Nanobody design against a BolA family transcriptional regulator

The target is a BolA family transcriptional regulator from Pseudomonadota, possibly a single domain of it: MNNDKLISEVKELLSKRFNTTRIEIIDDSENHVGHSGNSGGAHLNLEIVSVDFEGLSRVERHKFIYKCLDGFIPVKIHALKVLALSPSEL

The starting nanobody, numbered sequentially along its chain: EVQLVESGGGLVQAGGSLRLSCVASGITVSEVVLAWYRQPPGNERDWVATINGGKTNYADSVKGRFTVSRDNAKNTLYLQMNSLEPEDTATYYCWDLNNAIWGQGTLVTVSS

Predicted structure:
């Protein structure tokens, strides 16, 4: 399954929404074939570093990220794992 | 419509103080995550401070010199800047993280 266009769209949306220094997305969909990947939704692992996350808890960061991607979840992105960091945490 | 309007910028001598204001409309300042950013001439925007509920966080370069606060009655975010240095010269922006809205910015120039 080739999700390159989806990944590019997600990166573009996140970089417009947040002041990011790094966005990496790994497509993990092939590890979930026969579970929920056969429904056409992607399984993505996201690492995002943003100065907007300074002073925010992990829960708050995830809330903002999921809200930003609500047009993709749950249909285009079936599962999303998020590692959201601030620059001070590197 | 959410709007943020910064004011209070100007020319100040090194060692001086300024207070910046960010007046908000279309939101309640106590209900959102607000931040100050600054953009030095010819550089990218840098994070300065965040206020989230009762919690505040500061960039290392401004700790002990800058204080962020809110006035809920005036729906206004403040940045008190003390012991100003020429490196603090920048356009200062208010940022509403919840709504992804920037203010127009206010210029601070610190002369030596």
């Amino acid at each position: 399954m080739n999700n390159d266009k989806l990944i590019s769209e997600v990166k573009e949306l996140l970089s417009k929404r947040f002041n990011t220094t790094r966005i990496e997305i790994i497509d993990d969909s092939e590890n979930h074939v026969g579970h929920s990947g056969n429904s056409g939704g992607a399984h993505l692992n996201l690492e995002i570093v943003s100065v907007d996350f300074e002073g925010l808890s992990r829960v708050e960061r995830h809330k903002f990220i999921y809200k930003c991607l609500d047009g993709f979840i749950p249909v285009k992105i079936h599962a999303l794992k998020v590692l959201a960091l601030s620059p001070s945490e590197l | 419509e959410v709007q943020l309007v910064e004011s209070g910028g100007g020319l100040v001598q090194a060692g001086g103080s300024l207070r910046l204001s960010c007046v908000a409309s279309g939101i309640t300042v106590s209900e959102v995550v607000l931040a100050w950013y600054r953009q030095p001439p010819g550089n990218e925007r840098d994070w300065v401070a965040t206020i989230n509920g009762g919690k505040t966080n500061y960039a290392d370069s401004v700790k002990g010199r800058f204080t962020v606060s809110r006035d809920n009655a005036k729906n206004t975010l403040y940045l008190q800047m003390n012991s100003l240095e020429p490196e603090d010269t920048a356009t200062y922006y208010c940022w509403d993280l919840n709504n992804a809205i920037w203010g127009q910015g206010t210029l601070v120039t610190v002369s030596s």

All structures and effects on binding here are computed predictions, plausible guesses rather than measurements.

Trial 1. What happens with N98S, which shortens a polar side chain in the binder's CDR3? Result: the change is predicted to be helpful. Serine rests against target F64, as asparagine did. Elsewhere, binder N52 gains a hydrogen bond to the target's G55 backbone and binder N57 reaches target E54, while binder Y37, W95 and L97 lose, respectively, contact with target V51, a hydrogen bond to D52 and contact with F18. The smaller residue may let the binder settle differently. This becomes the parent sequence, the best design so far, against which new changes are judged.

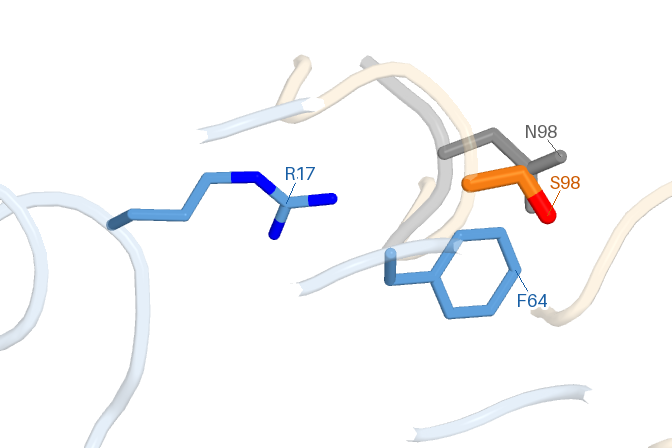
N98S beside target R17 and F64, with the old side chain gray, the new one orange and target residues blue. These views use one predicted model apiece and draw its polar contacts as dashes; a bond that most other predictions lack is treated as absent in the text.

Trial 2. How does N52H, an imidazole ring in place of an amide in CDR2, affect the complex? Result: it is predicted to bind much worse. Asparagine hydrogen-bonds to both target E60 and the backbone of G55. Histidine keeps the bond to E60 and lies against L56 and E60, but the bond to G55 is gone. The added packing apparently cannot make up for the asparagine's polar fit.

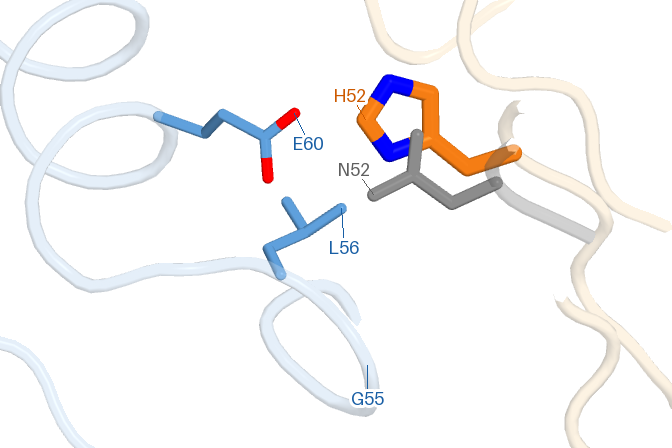
N52H with target G55, L56 and E60.

Trial 3. What does A100Y do by putting a large aromatic side chain in CDR3? Result: it is computed to be highly unfavorable. Alanine touches only target R17, whereas tyrosine also reaches F18, K67 and C68 and hydrogen-bonds to the F64 backbone. Other contacts form too, but binder N52 and L97 lose their hydrogen bonds to target G55 and R17, and binder N57 leaves target E54. Making room for the ring probably shifts the binder, so a residue with more contacts need not mean a better interface.

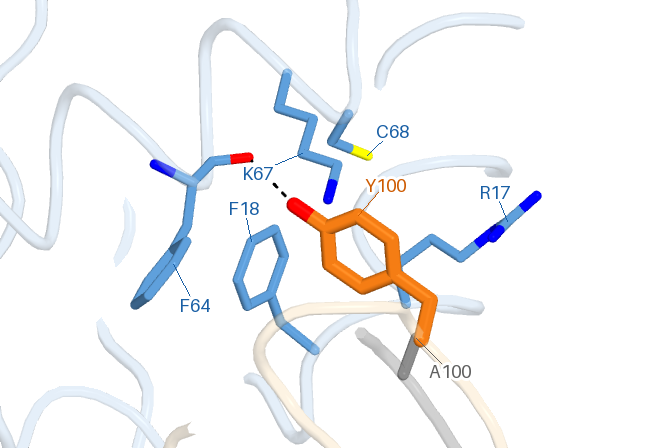
A100Y with target R17, F18, F64, K67 and C68.

Trial 4. What is the effect of N57K, which adds length and positive charge in CDR2? Result: the variant is expected to be a stronger binder. Asparagine lies against target E54, and lysine extends along both E54 and G55. Its reach and its charge plausibly suit this acidic loop, although no salt bridge is seen. N57K joins N98S in the parent sequence.

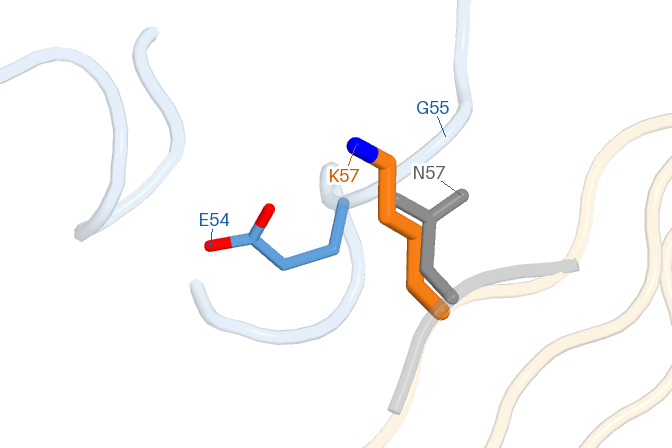
N57K with target E54 and G55.

Trial 5. Does it matter if L97I swaps a CDR3 leucine for its isomer? Result: the change is predicted to destabilize the complex. Isoleucine retains the hydrogen bond from the binder's backbone to target R17 and still touches F64, but it loses leucine's contact with D52. The two are similarly hydrophobic, so shape is the likely cause, since isoleucine branches closer to the backbone.

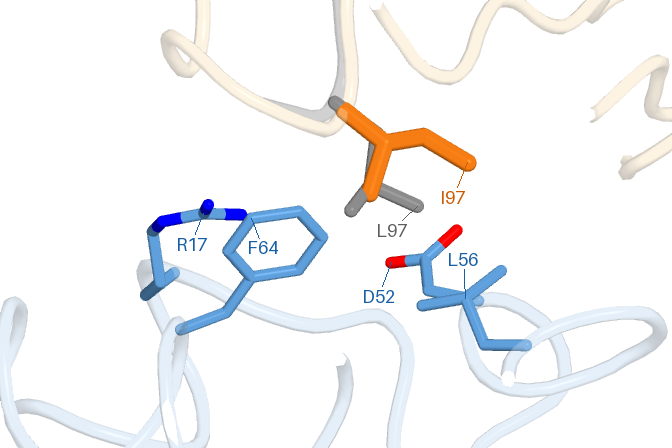
L97I with target R17, D52, L56 and F64.

Trial 6. What follows from N52Q, which keeps the CDR2 amide and lengthens it by a carbon? Result: this is predicted to be very harmful. The model no longer places the binder with confidence, so glutamine's contacts cannot be read. Asparagine bridges target G55 and E60, and the same group on a longer stalk may be unable to meet both.

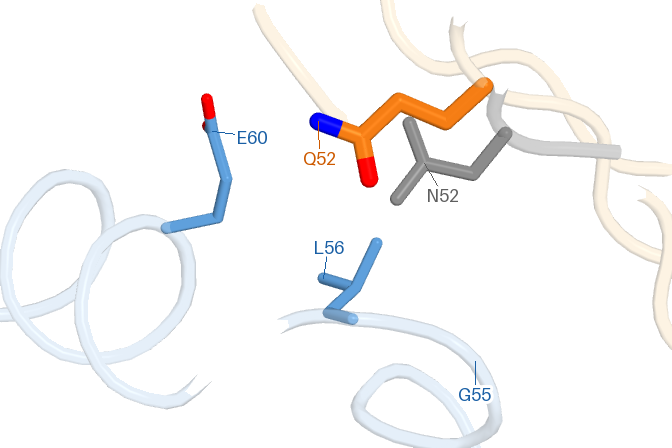
N52Q with target G55, L56 and E60.

Trial 7. How does the binder fare with A100P in CDR3? Result: it is predicted to bind far worse. Alanine sits against target R17, but no reliable binding arrangement emerges with proline. Proline restricts the backbone and lacks an amide hydrogen, so it may distort the loop that also carries binder L97 and S98.

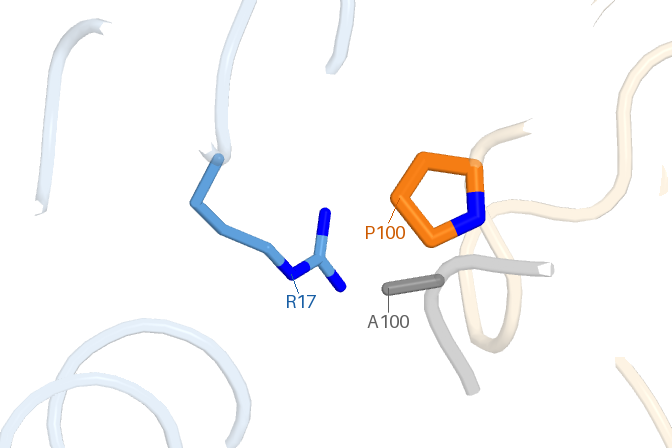
A100P with target R17.

Trial 8. What if S98G removes this CDR3 side chain altogether? Result: the change is predicted to be harmless, with no clear gain. Serine's contact with target F64 gives way to a hydrogen bond from the glycine backbone to target R17, and binder Y37 stops packing against target N19. These shifts may roughly cancel, and the serine hydroxyl appears dispensable. The parent sequence keeps S98.

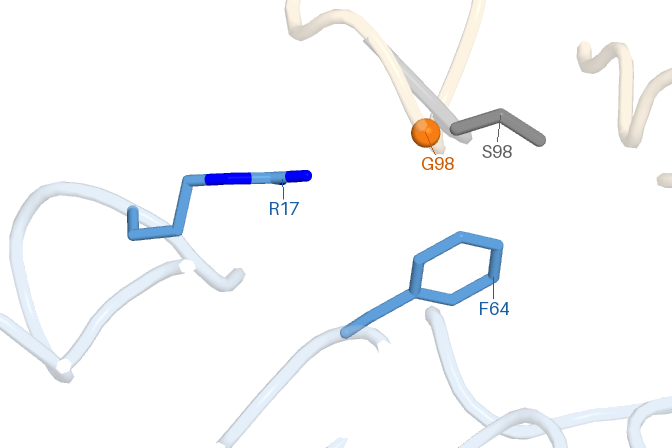
S98G with target R17 and F64.

Trial 9. And what of S98Q, a longer polar residue at the same site? Result: the variant is expected to be a much weaker binder. Serine fits against target F64, whereas glutamine leaves the binder's position uncertain. With glycine and serine comparable, and serine preferred to asparagine, space here seems limited.

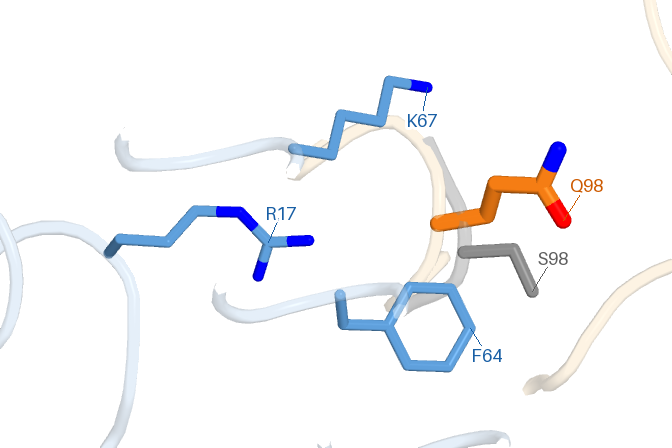
S98Q with target R17, F64 and K67.

Trial 10. What happens when W95A trims a CDR3 tryptophan to a methyl group? Result: this is predicted to destabilize the complex greatly. Tryptophan lies against target D52, while alanine makes no consistent contact with the target. Binder Y37 trades its interactions with target N19 for packing and a backbone hydrogen bond at V51, and binder N52 loses its bond to target G55. The bulky ring may therefore help position the surrounding interface.

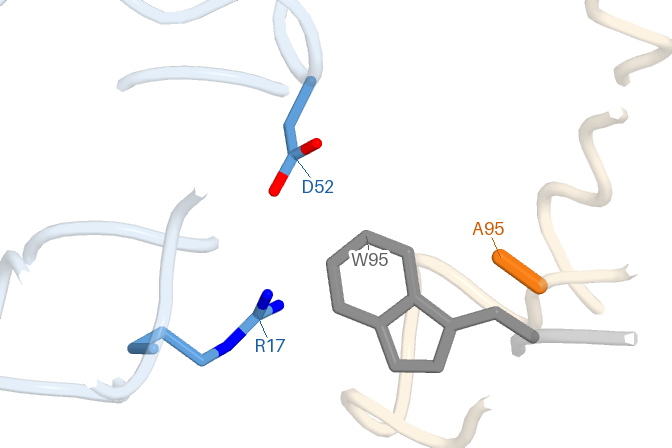
W95A with target R17 and D52.

Trial 11. How does N52D, which keeps the size of this CDR2 residue but makes it acidic, compare? Result: it is computed to be strongly unfavorable. No dependable model of the complex is obtained. Asparagine can donate a hydrogen bond to target E60, whereas a charged aspartate cannot and would probably repel that glutamate.

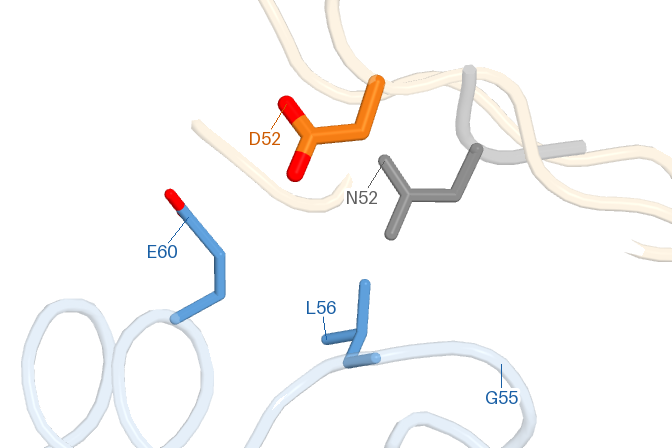
N52D with target G55, L56 and E60.

Trial 12. What about a positive charge there, with N52R? Result: this variant is predicted to bind much worse. The binder again has no trustworthy placement. Arginine could in principle pair with target E60, but it is probably too long to reproduce asparagine's link between G55 and E60. Taken together, the substitutions suggest that this site needs both the right length and the right hydrogen-bonding group.

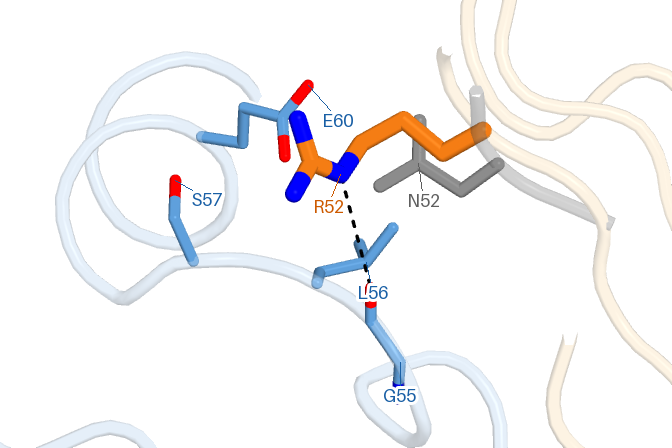
N52R with target G55, L56, S57 and E60.

Trial 13. What does S98R do, bringing a long, basic side chain into CDR3? Result: it is predicted to be very harmful. Arginine touches target F64 just as serine does. Binder L97 regains contact with target F18, while binder Y37 loses a hydrogen bond to target N19. These modest differences do not explain so large a drop, though it fits a preference for small residues at position 98.

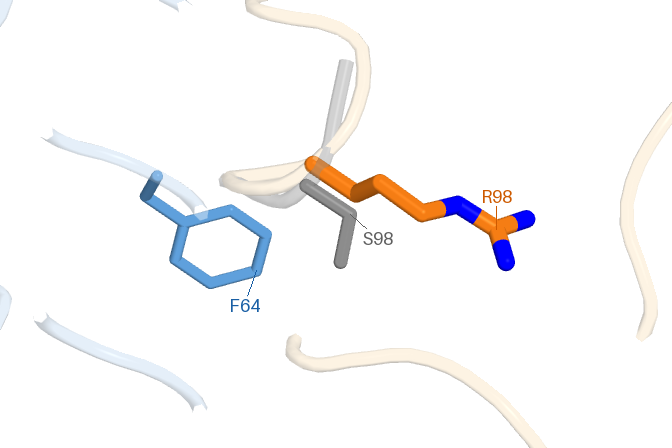
S98R with target F64.

Trial 14. How does T50I, replacing a CDR2 hydroxyl with a larger hydrophobic group, turn out? Result: the variant is expected to be a far weaker binder. Threonine only grazes target E54, yet with isoleucine the model cannot settle on a binding arrangement. The contacts offer little explanation. Isoleucine may crowd this acidic loop or disturb neighboring binder residues.

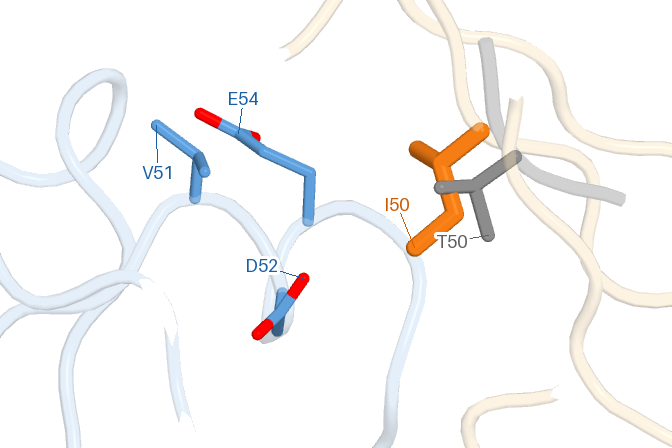
T50I with target V51, D52 and E54.

Trial 15. What comes of L97H, which puts a polar ring in place of the CDR3 leucine? Result: the change is computed to be highly unfavorable. Leucine spans target D52 and F64 while its backbone bonds to R17, but histidine yields no credible pose. Alongside L97I, this suggests that both leucine's shape and its nonpolar surface matter.

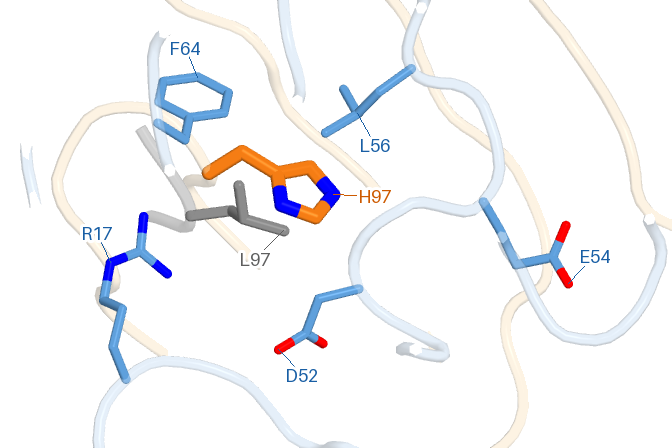
L97H with target R17, D52, E54, L56 and F64.

Trial 16. What is the effect of A100N, which gives this CDR3 position a short amide? Result: it is predicted to stabilize the complex. Asparagine lies against target R17, as alanine did, and binder Y37 no longer packs against target N19. No new hydrogen bond appears, so the contacts leave the gain unexplained. A compact polar group may simply suit the arginine's surroundings. A100N is added to the parent sequence.

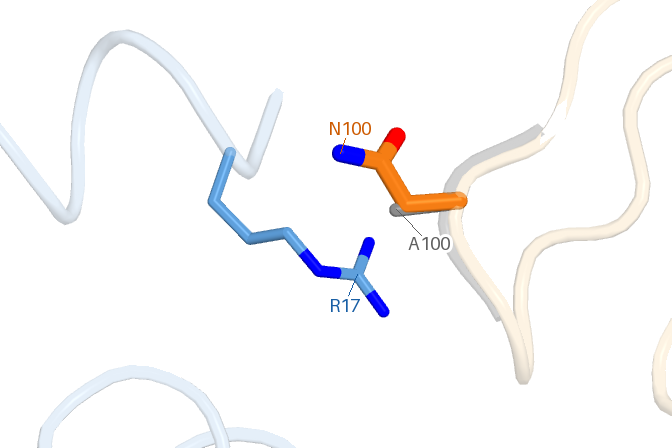
A100N with target R17.

Trial 17. What happens when N100K replaces that amide with a long, positively charged side chain? Result: the variant is predicted to bind far worse. Asparagine rests on target R17, whereas with lysine the binder's placement becomes unreliable. Repulsion from the arginine is a plausible cause, and size may contribute, given the outcome with tyrosine. The parent sequence keeps N100.

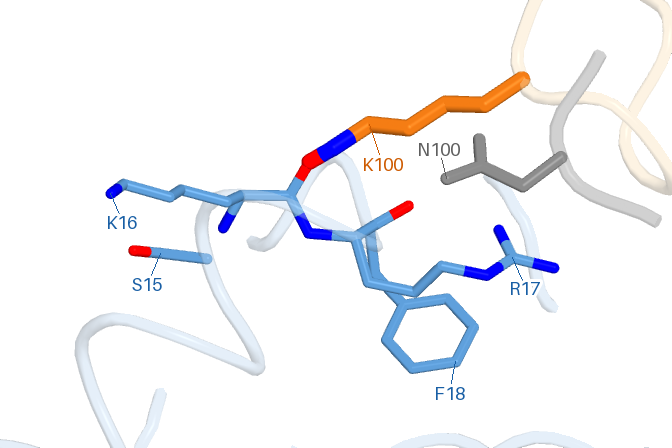
N100K with target S15, K16, R17 and F18.

The best design overall carries N57K/N98S/A100N. It is predicted to bind much better than the starting nanobody, and its interface is modelled with confidence.

Its sequence is: EVQLVESGGGLVQAGGSLRLSCVASGITVSEVVLAWYRQPPGNERDWVATINGGKTKYADSVKGRFTVSRDNAKNTLYLQMNSLEPEDTATYYCWDLSNNIWGQGTLVTVSS

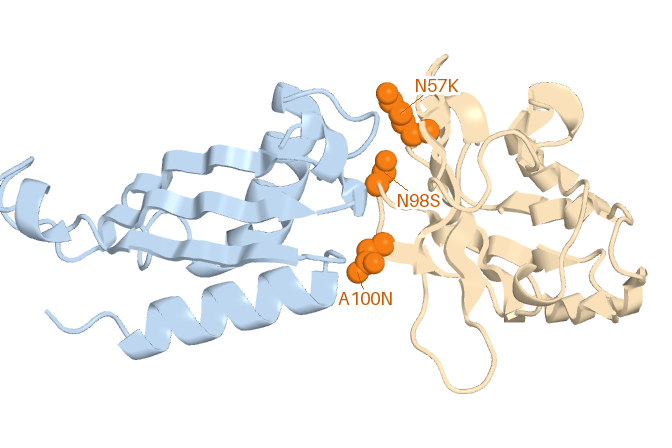
The whole final complex, with the target pale blue, the binder pale orange and side chains that differ from the start as orange spheres.

What does this target want from a binder? Around target F64 and R17, the predictions favor a closely fitting CDR3. Binder position 97 does best as leucine, which touches target D52 and F64 and bonds through its backbone to R17. Position 98 calls for something small, serine or glycine, and position 100 for a compact residue, with asparagine preferred to alanine. The bulky W95 is worth keeping against target D52.

Along the acidic stretch from target D52 to E60, the predictions favor asparagine at binder position 52, bridging target G55 and E60, lysine at 57 beside target E54 and G55, and the original threonine at 50. Binder V33 in CDR1 covers target L56 and F64. From the framework, Y37 hydrogen-bonds to target N19 and D52, and W47 lies against target V51 and E54. These positions were never varied, so their preferences are untested.

The predictions argue against histidine, glutamine, aspartate or arginine at binder position 52, isoleucine at 50, alanine at 95, isoleucine or histidine at 97, long side chains at 98, and tyrosine, proline or lysine at 100. On this surface they favor side chains sized to preserve the existing hydrogen bonds over larger ones that merely touch more of the target.